The target is the CheB-type methylesterase domain of protein-glutamate methylesterase/protein-glutamine glutaminase 1 from Oleidesulfovibrio alaskensis.

Target sequence: GKPVRDVVAIGVSTGGPPAVQKVLSRLPQDFPVGIVIAQHMPAAFTGPFAKRLDGVCAIAVKEAEDGEMLMPGKAYIAPGGKHVRVRNTRGRLTLEVSAEPAEALYKPSANELMESAGLALGRRSLGVILTGMGSDGLEGIKVLKQKGGHALAQSDSTCVVYGMPKAIVDAGLADSVVDIDDMAQAIMNAVYK

Starting minibinder: MSRELFRKYSLKELEEVLERLREEFRRGGDPEDVFKRAMELLFAVFYQGYFHGVDDSSEDRKRLKREAIEFGEELEKKVKEERRRRRRRRR

Folding the sequences together gives this model.
Amino acid sequence: GKPVRDVVAIGVSTGGPPAVQKVLSRLPQDFPVGIVIAQHMPAAFTGPFAKRLDGVCAIAVKEAEDGEMLMPGKAYIAPGGKHVRVRNTRGRLTLEVSAEPAEALYKPSANELMESAGLALGRRSLGVILTGMGSDGLEGIKVLKQKGGHALAQSDSTCVVYGMPKAIVDAGLADSVVDIDDMAQAIMNAVYK
Amino acid sequence: MSRELFRKYSLKELEEVLERLREEFRRGGDPEDVFKRAMELLFAVFYQGYFHGVDDSSEDRKRLKREAIEFGEELEKKVKEERRRRRRRRR
């Protein structure tokens, strides 16, 4: 089949590193789209986190760099202290890495990532909200859904903290609610359907 | 990876940080500054399970996790409320 999504955007906080690893480590090397991840995490840790994931995943994983192309079979971890946004210039997908807005409560912000993915790709965007405290990502998912994007939320029973996914579910914005062990398959399904 | 980056913290060390942050908040410390440091604590509390294989099933560690989450949620609400009040006053 031919993919119907061009990006997977993942927002995550408390309990995130194991959850992200479960998702990414189960994706095939030839996964057809790029993945961008806003994990609430201090700046010192996002590089080492990306390196650890790269060592255990079939897909390549790196910390995101400003201006680089979003490539299939790669996952990009937003640097702590900064935001990552998806940009689309006549079909060329790139990542913007910026410290702005400096006043954001969370850096990286799941809201900034999800909003940008929705604006850049509309129906071809896939947003995924995993375990985390608070509700970062909700406003971004609202925009993503308004633009026709698809949204997955981690199930209550598999979350370390059922905050961020709960916000999506309570707002009626989750197209599916998925246990963490099934999330990689759900992502693959959504990329092709 | 660096030993300092992945250093194990004792439960006592983490509990002391939590109590210090609670005290700073009670004394009127800047909610946004306390929140930032509370998020770093929360990350540290959960980090050890992922990177160091620390036994997360102990009742003391489970209690610390719950308390850190609850404090972080309290602070987030406070920060959001104060930001909303600032926006209204500017209008």

All structures and binding outcomes here are computed predictions rather than measurements.

## Step 1

Would the binder swaps Y47F and R83Y tighten or loosen the grip on the target?

Prediction: Loosen it. Without its hydroxyl, ring 47 leaves target F45 for S13, T14, G15 and P17. Binder Y83 keeps the arginine's hydrogen bond to the target's E103 backbone and adds contact with L105. These contacts don't explain the loss. The starting design remains the parent, the best so far.

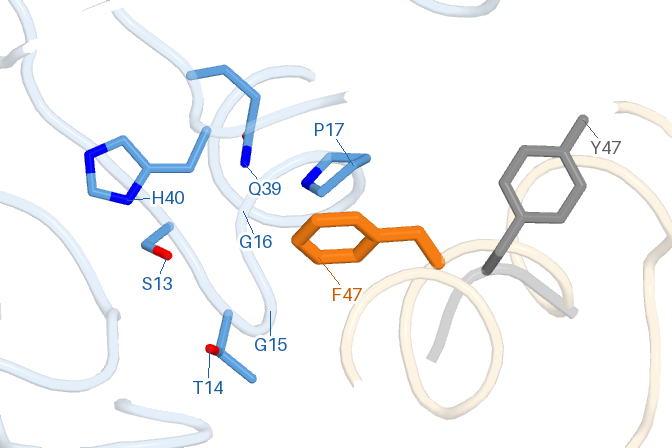
Y47F near target S13–P17, Q39 and H40, with the old side chain gray, the new orange and the target blue. Dashes in these pictures mark polar contacts in a single prediction; a bond that most other predictions lack is treated as absent in the text.

## Step 2

After M39Q and G72N, does binding go down?

Prediction: No, it stays about level. Binder Q39 trades target M133 for Y106 and a hydrogen bond to the L105 backbone. Binder N72 settles against that methionine, perhaps compensating. Neither swap is kept.

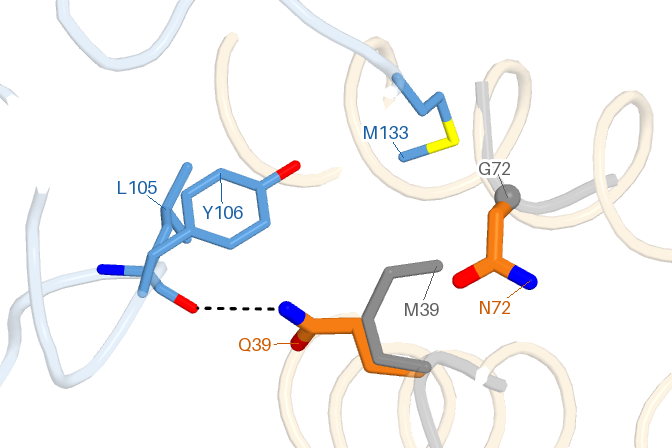
M39Q and G72N with target L105, Y106 and M133.

## Step 3

Is the F51E, K80H variant worth pursuing?

Prediction: Not for binding, which is about unchanged. Position 51 replaces packing against target R52 with a salt bridge and a backbone hydrogen bond, possibly an even trade. Binder H80 only grazes target L105, where the lysine rested. The parent stays.

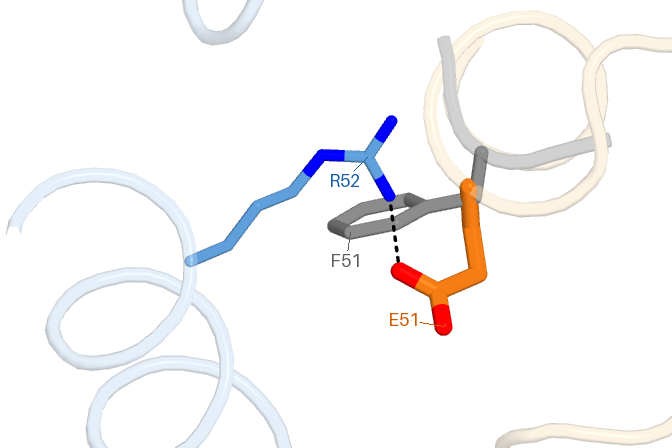
F51E beside target R52.

## Step 4

What effect do L5E and Y47H have on binding?

Prediction: A favourable one; binding improves. On the binder's second helix, H47 leaves target F45 to lie against T14 and P17 and hydrogen-bond to the G15 backbone. A compact polar ring plausibly suits this loop, where glycine leaves the backbone accessible. Binder E5 mostly gives up the leucine's contact with target F45. The swaps' effects can't be separated, and both enter the parent.

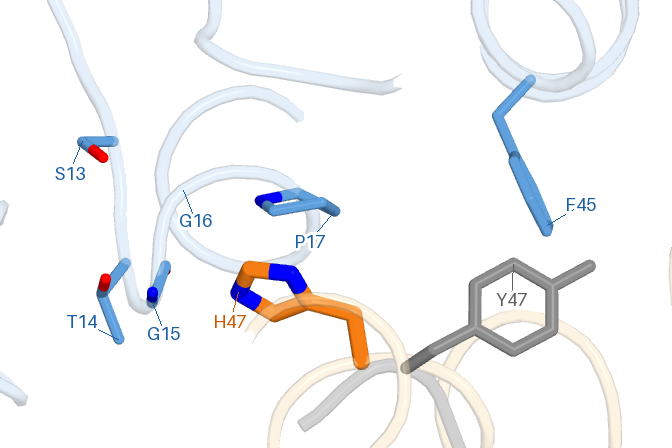
Y47H with target S13–P17 and F45.

## Step 5

How do L42Q, F43L, F46S and I69S affect the bound state?

Prediction: It is greatly destabilised. Binder L43 loses target F45, S46 gives up packing against target T14 and V160, and S69 loses target M133. Binder Q42 gains a hydrogen bond to target T14, but H47 loses its own to target G15. Stripping so much hydrophobic surface probably costs more than one new bond repays. All four are dropped.

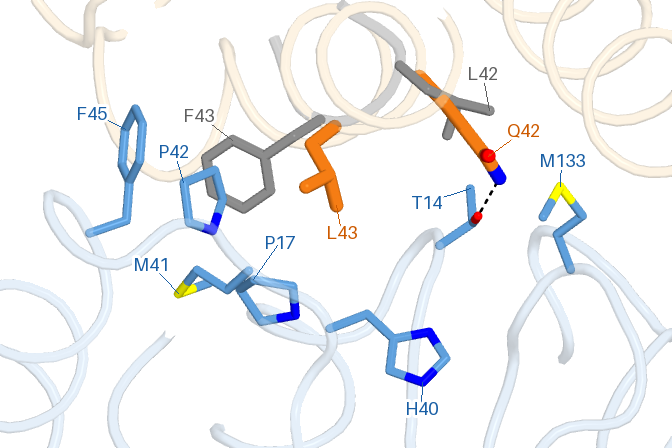
F43L and L42Q with target T14, P17, H40–P42, F45 and M133.

## Step 6

Would F6Y and E73H tighten or loosen the grip?

Prediction: Probably loosen it. Binder Y6 still meets target F45 and P48, and H73 still meets target M133. Binder I69 and K80 slip off target M133 and L105 respectively, but other contacts form, leaving the cause unclear. The parent stands.

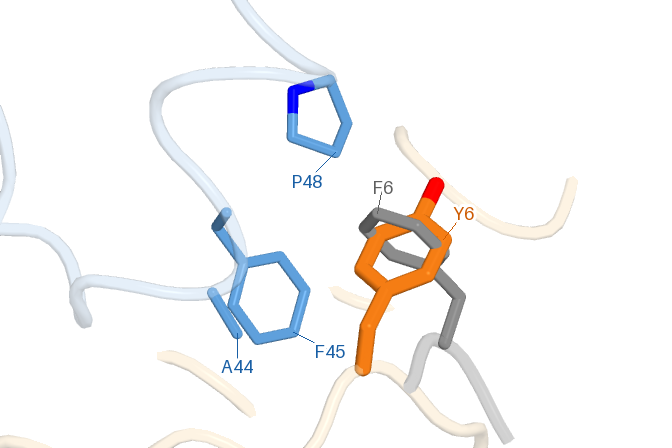
F6Y with target A44, F45 and P48.

## Step 7

Does binding fall after F51W and K80V?

Prediction: Yes, probably. The larger W51 keeps target F45 and F49 but exchanges M41 for P48 and R52, while neighbouring binder Y50 loses packing against target Q21. The short V80 scarcely reaches target L105. Either swap could be responsible, and neither is kept.

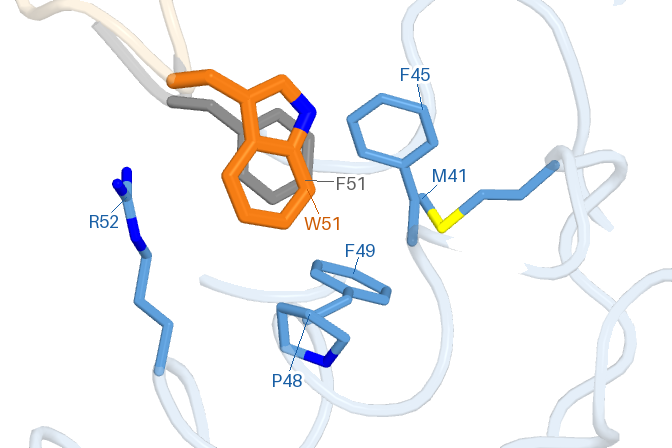
F51W with target M41, F45, P48, F49 and R52.

## Step 8

Is the F6L, F51D variant worth pursuing?

Prediction: No, it binds worse. Binder L6 holds target F45 but loses P48. D51 largely abandons the target's M41, F45 and F49, a greasy patch that likely suits a short, charged side chain poorly. Binder H47 also loses its bond to target G15.

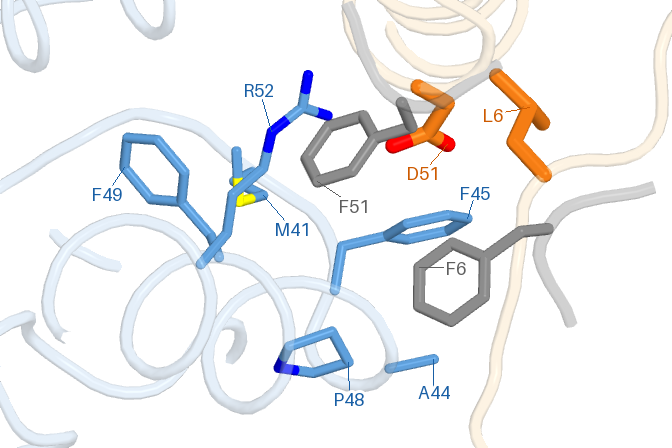
F51D and F6L with target M41, A44, F45, P48, F49 and R52.

## Step 9

What effect do L42E and Y50F have on binding?

Prediction: A neutral one, so the parent stays. Binder E42 hydrogen-bonds to target T14, which the leucine only brushed. F50 loses the hydrogen bond to target Q21 yet still lies against P17, P18, Q21, F49 and R52, suggesting that the ring matters more than its hydroxyl.

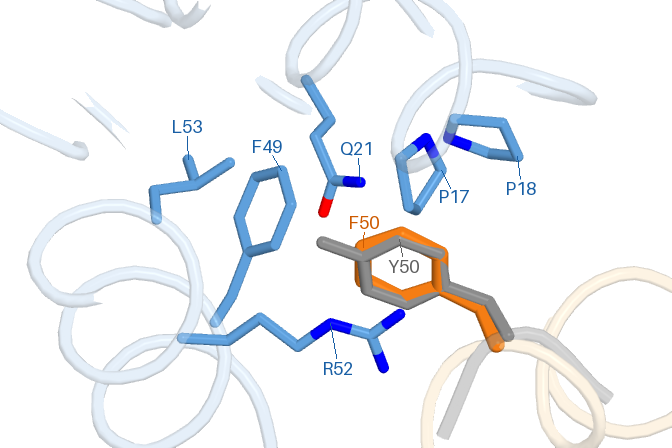
Y50F with target P17, P18, Q21, F49, R52 and L53.

## Step 10

How do E5F and F6M affect the bound state?

Prediction: It is essentially unaltered. Binder F5 gains packing against target F45, while M6 keeps that residue and trades target P48 for A44. The binder's opening loop seems to tolerate rearranged hydrophobic contacts. Neither swap is kept.

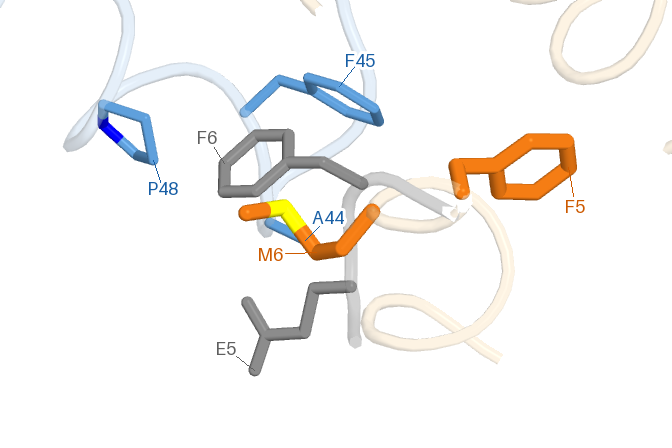
F6M and E5F with target A44, F45 and P48.

## Step 11

Would E4M and P31A tighten or loosen the grip?

Prediction: Tighten it. Neither original residue touches the target steadily. M4 now skims target P42, A44 and F45, while A31 stays clear. Elsewhere, binder F43 and F51 gain target P17, and M39 gains target Y106. Replacing proline may let the second helix settle differently, though neither swap is tested alone. Both join the parent.

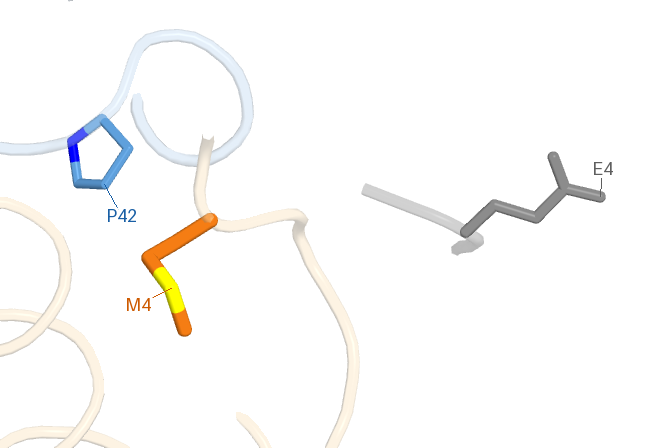
E4M near target P42, with the old binder laid onto the new pose.

## Step 12

After F6Y, M39Q, A44V and E76L, does binding go down?

Prediction: No, it rises slightly. Binder V44 reaches target F45, which the alanine did not, and Y6 preserves the old ring's contacts. Q39 gives up packing against target Y106 and M133, and L76 loses a hydrogen bond to that tyrosine. However, binder F35 and L42 now cover target M133, so added hydrophobic contact may outweigh the losses. All four carry forward.

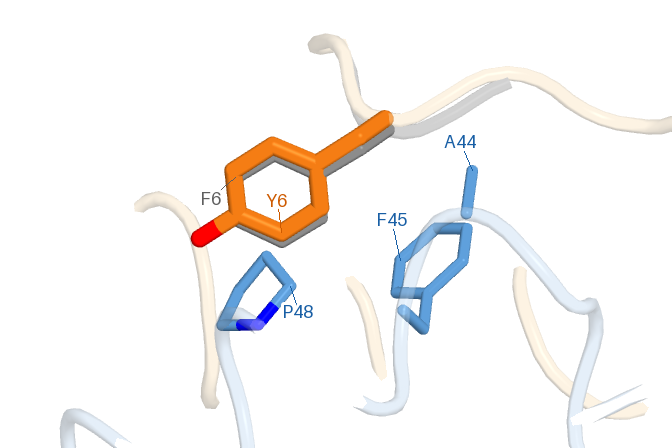
F6Y beside target A44, F45 and P48.

## Step 13

Is the F51K, R83V variant worth pursuing?

Prediction: No, it binds worse. Binder K51 leaves target P17, F45 and F49 for R52, a like charge. V83 cannot make the arginine's hydrogen bond to the target's E103 backbone, and binder Y50 loses its bond to target Q21. Each loss may contribute.

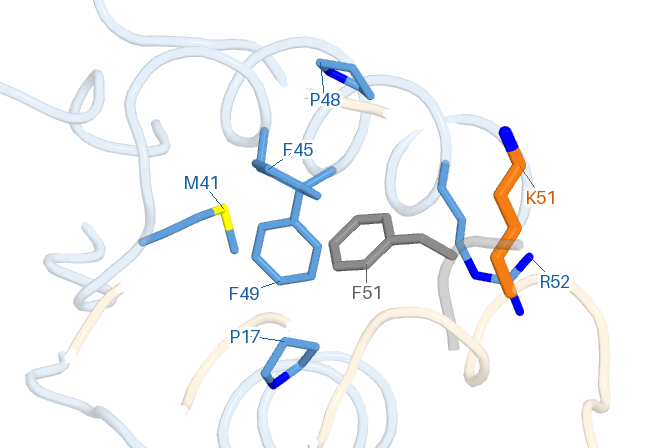
F51K with target P17, M41, F45, P48, F49 and R52.

## Step 14

What effect do F51Y and V79Y have on binding?

Prediction: Little or none. Binder Y51 stays on target F45 and F49, trades P17 for P48 and hydrogen-bonds to the F45 backbone. Y79 touches target L105 as valine did, while binder R83 loses its bond to target E103. Gains and losses may cancel, and the parent stands.

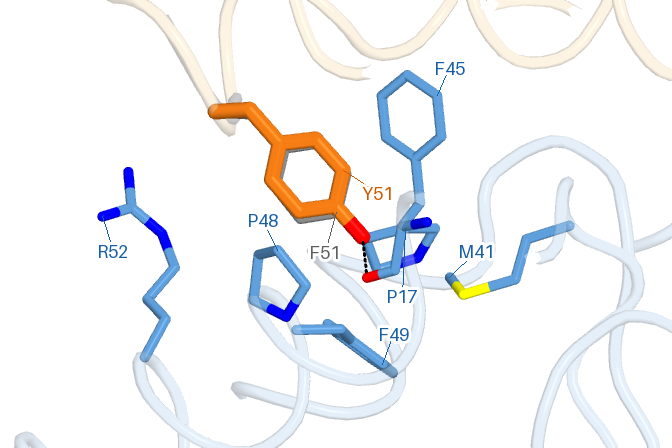
F51Y with target P17, M41, F45, P48, F49 and R52.

## Step 15

How do E5L, Y6G, L42E and L76E affect the bound state?

Prediction: It is destabilised. Glycine removes the ring that covered target A44, F45 and P48, though binder L5 picks up the proline. Binder E42 and E76 hydrogen-bond to target T14 and Y106 respectively, but positions 35 and 42 leave target M133, and K36 leaves target A104 and L105. Lost packing plausibly outweighs the new bonds. None is kept.

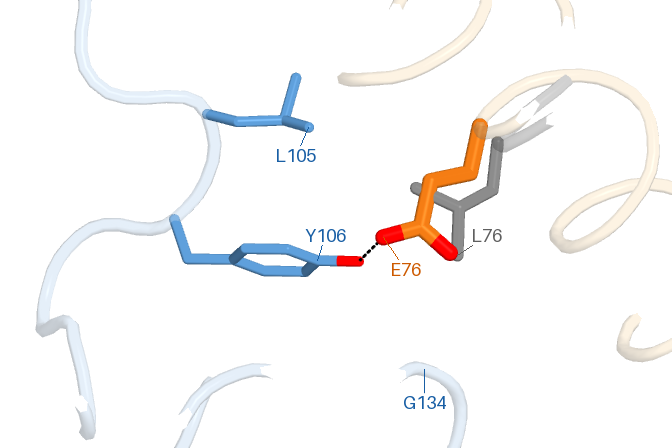
L76E with target L105, Y106 and G134.

## Step 16

Would M4R and Y50F tighten or loosen the grip?

Prediction: Neither, likely. Binder R4 skims the same residues as methionine. F50 gives up side-chain hydrogen bonds to target Q21 and R52 but retains the ring's packing, again suggesting a dispensable hydroxyl. The parent stays.

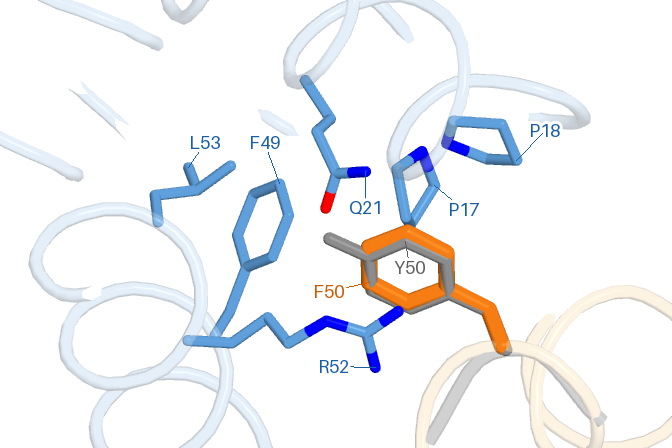
Y50F among target P17, P18, Q21, F49, R52 and L53.

## Step 17

Is the M4R, E5R, Y6F, H47Y variant worth pursuing?

Prediction: No, it binds worse. Neither new arginine touches the target steadily, and binder R3 comes close to the like-charged target K51. Binder F6 keeps the tyrosine's contacts, while Y47 extends backbone hydrogen bonding from target G15 to S13 and G16. Binder F35 loses target M133, and K36 loses target A104 and L105. Extra positive charge or the bulkier ring at 47 may be responsible.

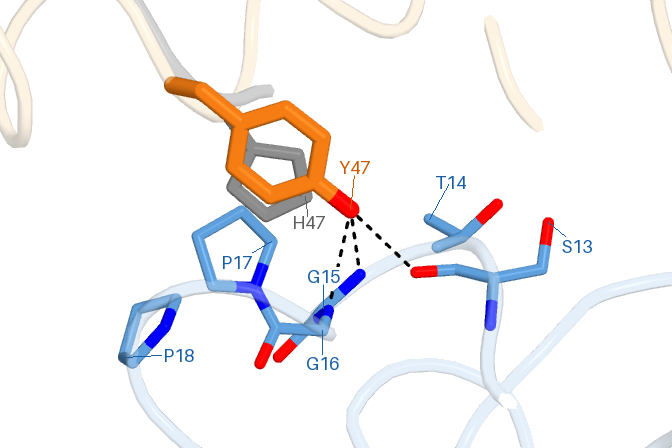
H47Y with target S13–P18.

## What the target wants

The best design is the parent from step 12: MSRMEYRKYSLKELEEVLERLREEFRRGGDAEDVFKRAQELLFVVFHQGYFHGVDDSSEDRKRLKREAIEFGEELLKKVKEERRRRRRRRR

It carries E4M, L5E, F6Y, P31A, M39Q, A44V, Y47H and E76L. It is predicted to bind far better than the start, with a confidently modelled interface.

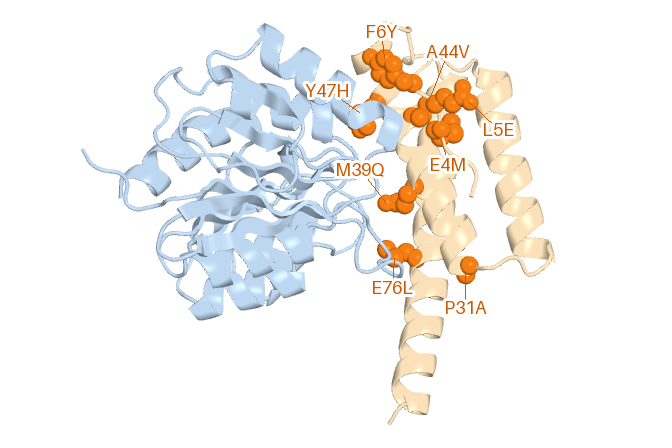
The final complex, with the target pale blue, the binder pale orange and side chains changed from the start as orange spheres.

The predictions favour a hydrophobic, largely aromatic face on the binder's second helix. F43 covers target P17, M41, P42 and F45; F46 meets target T14 and V160; and F35 meets target L105, Y106 and M133. Position 50 accepts tyrosine or phenylalanine against target P17, P18, F49 and R52, as does position 51 against target F45 and F49. At 47, the favoured designs have histidine bonded to the target's G15 backbone.

Around this core, they favour a sizeable hydrophobic or aromatic residue at binder position 6, beside target F45, and arginine at 83, reaching the target's E103 backbone.

Because the swaps come in groups, individual preferences remain inferences. Still, the predictions argue against shrinking binder F43 and F46 together, putting glycine at 6, loading the opening loop with arginines, or placing aspartate, lysine or probably tryptophan at 51. Glutamate there is tolerated in one design, where it pairs with target R52. Extra hydrogen bonds alone are no reliable route to better predicted binding, especially when packing is lost to make them.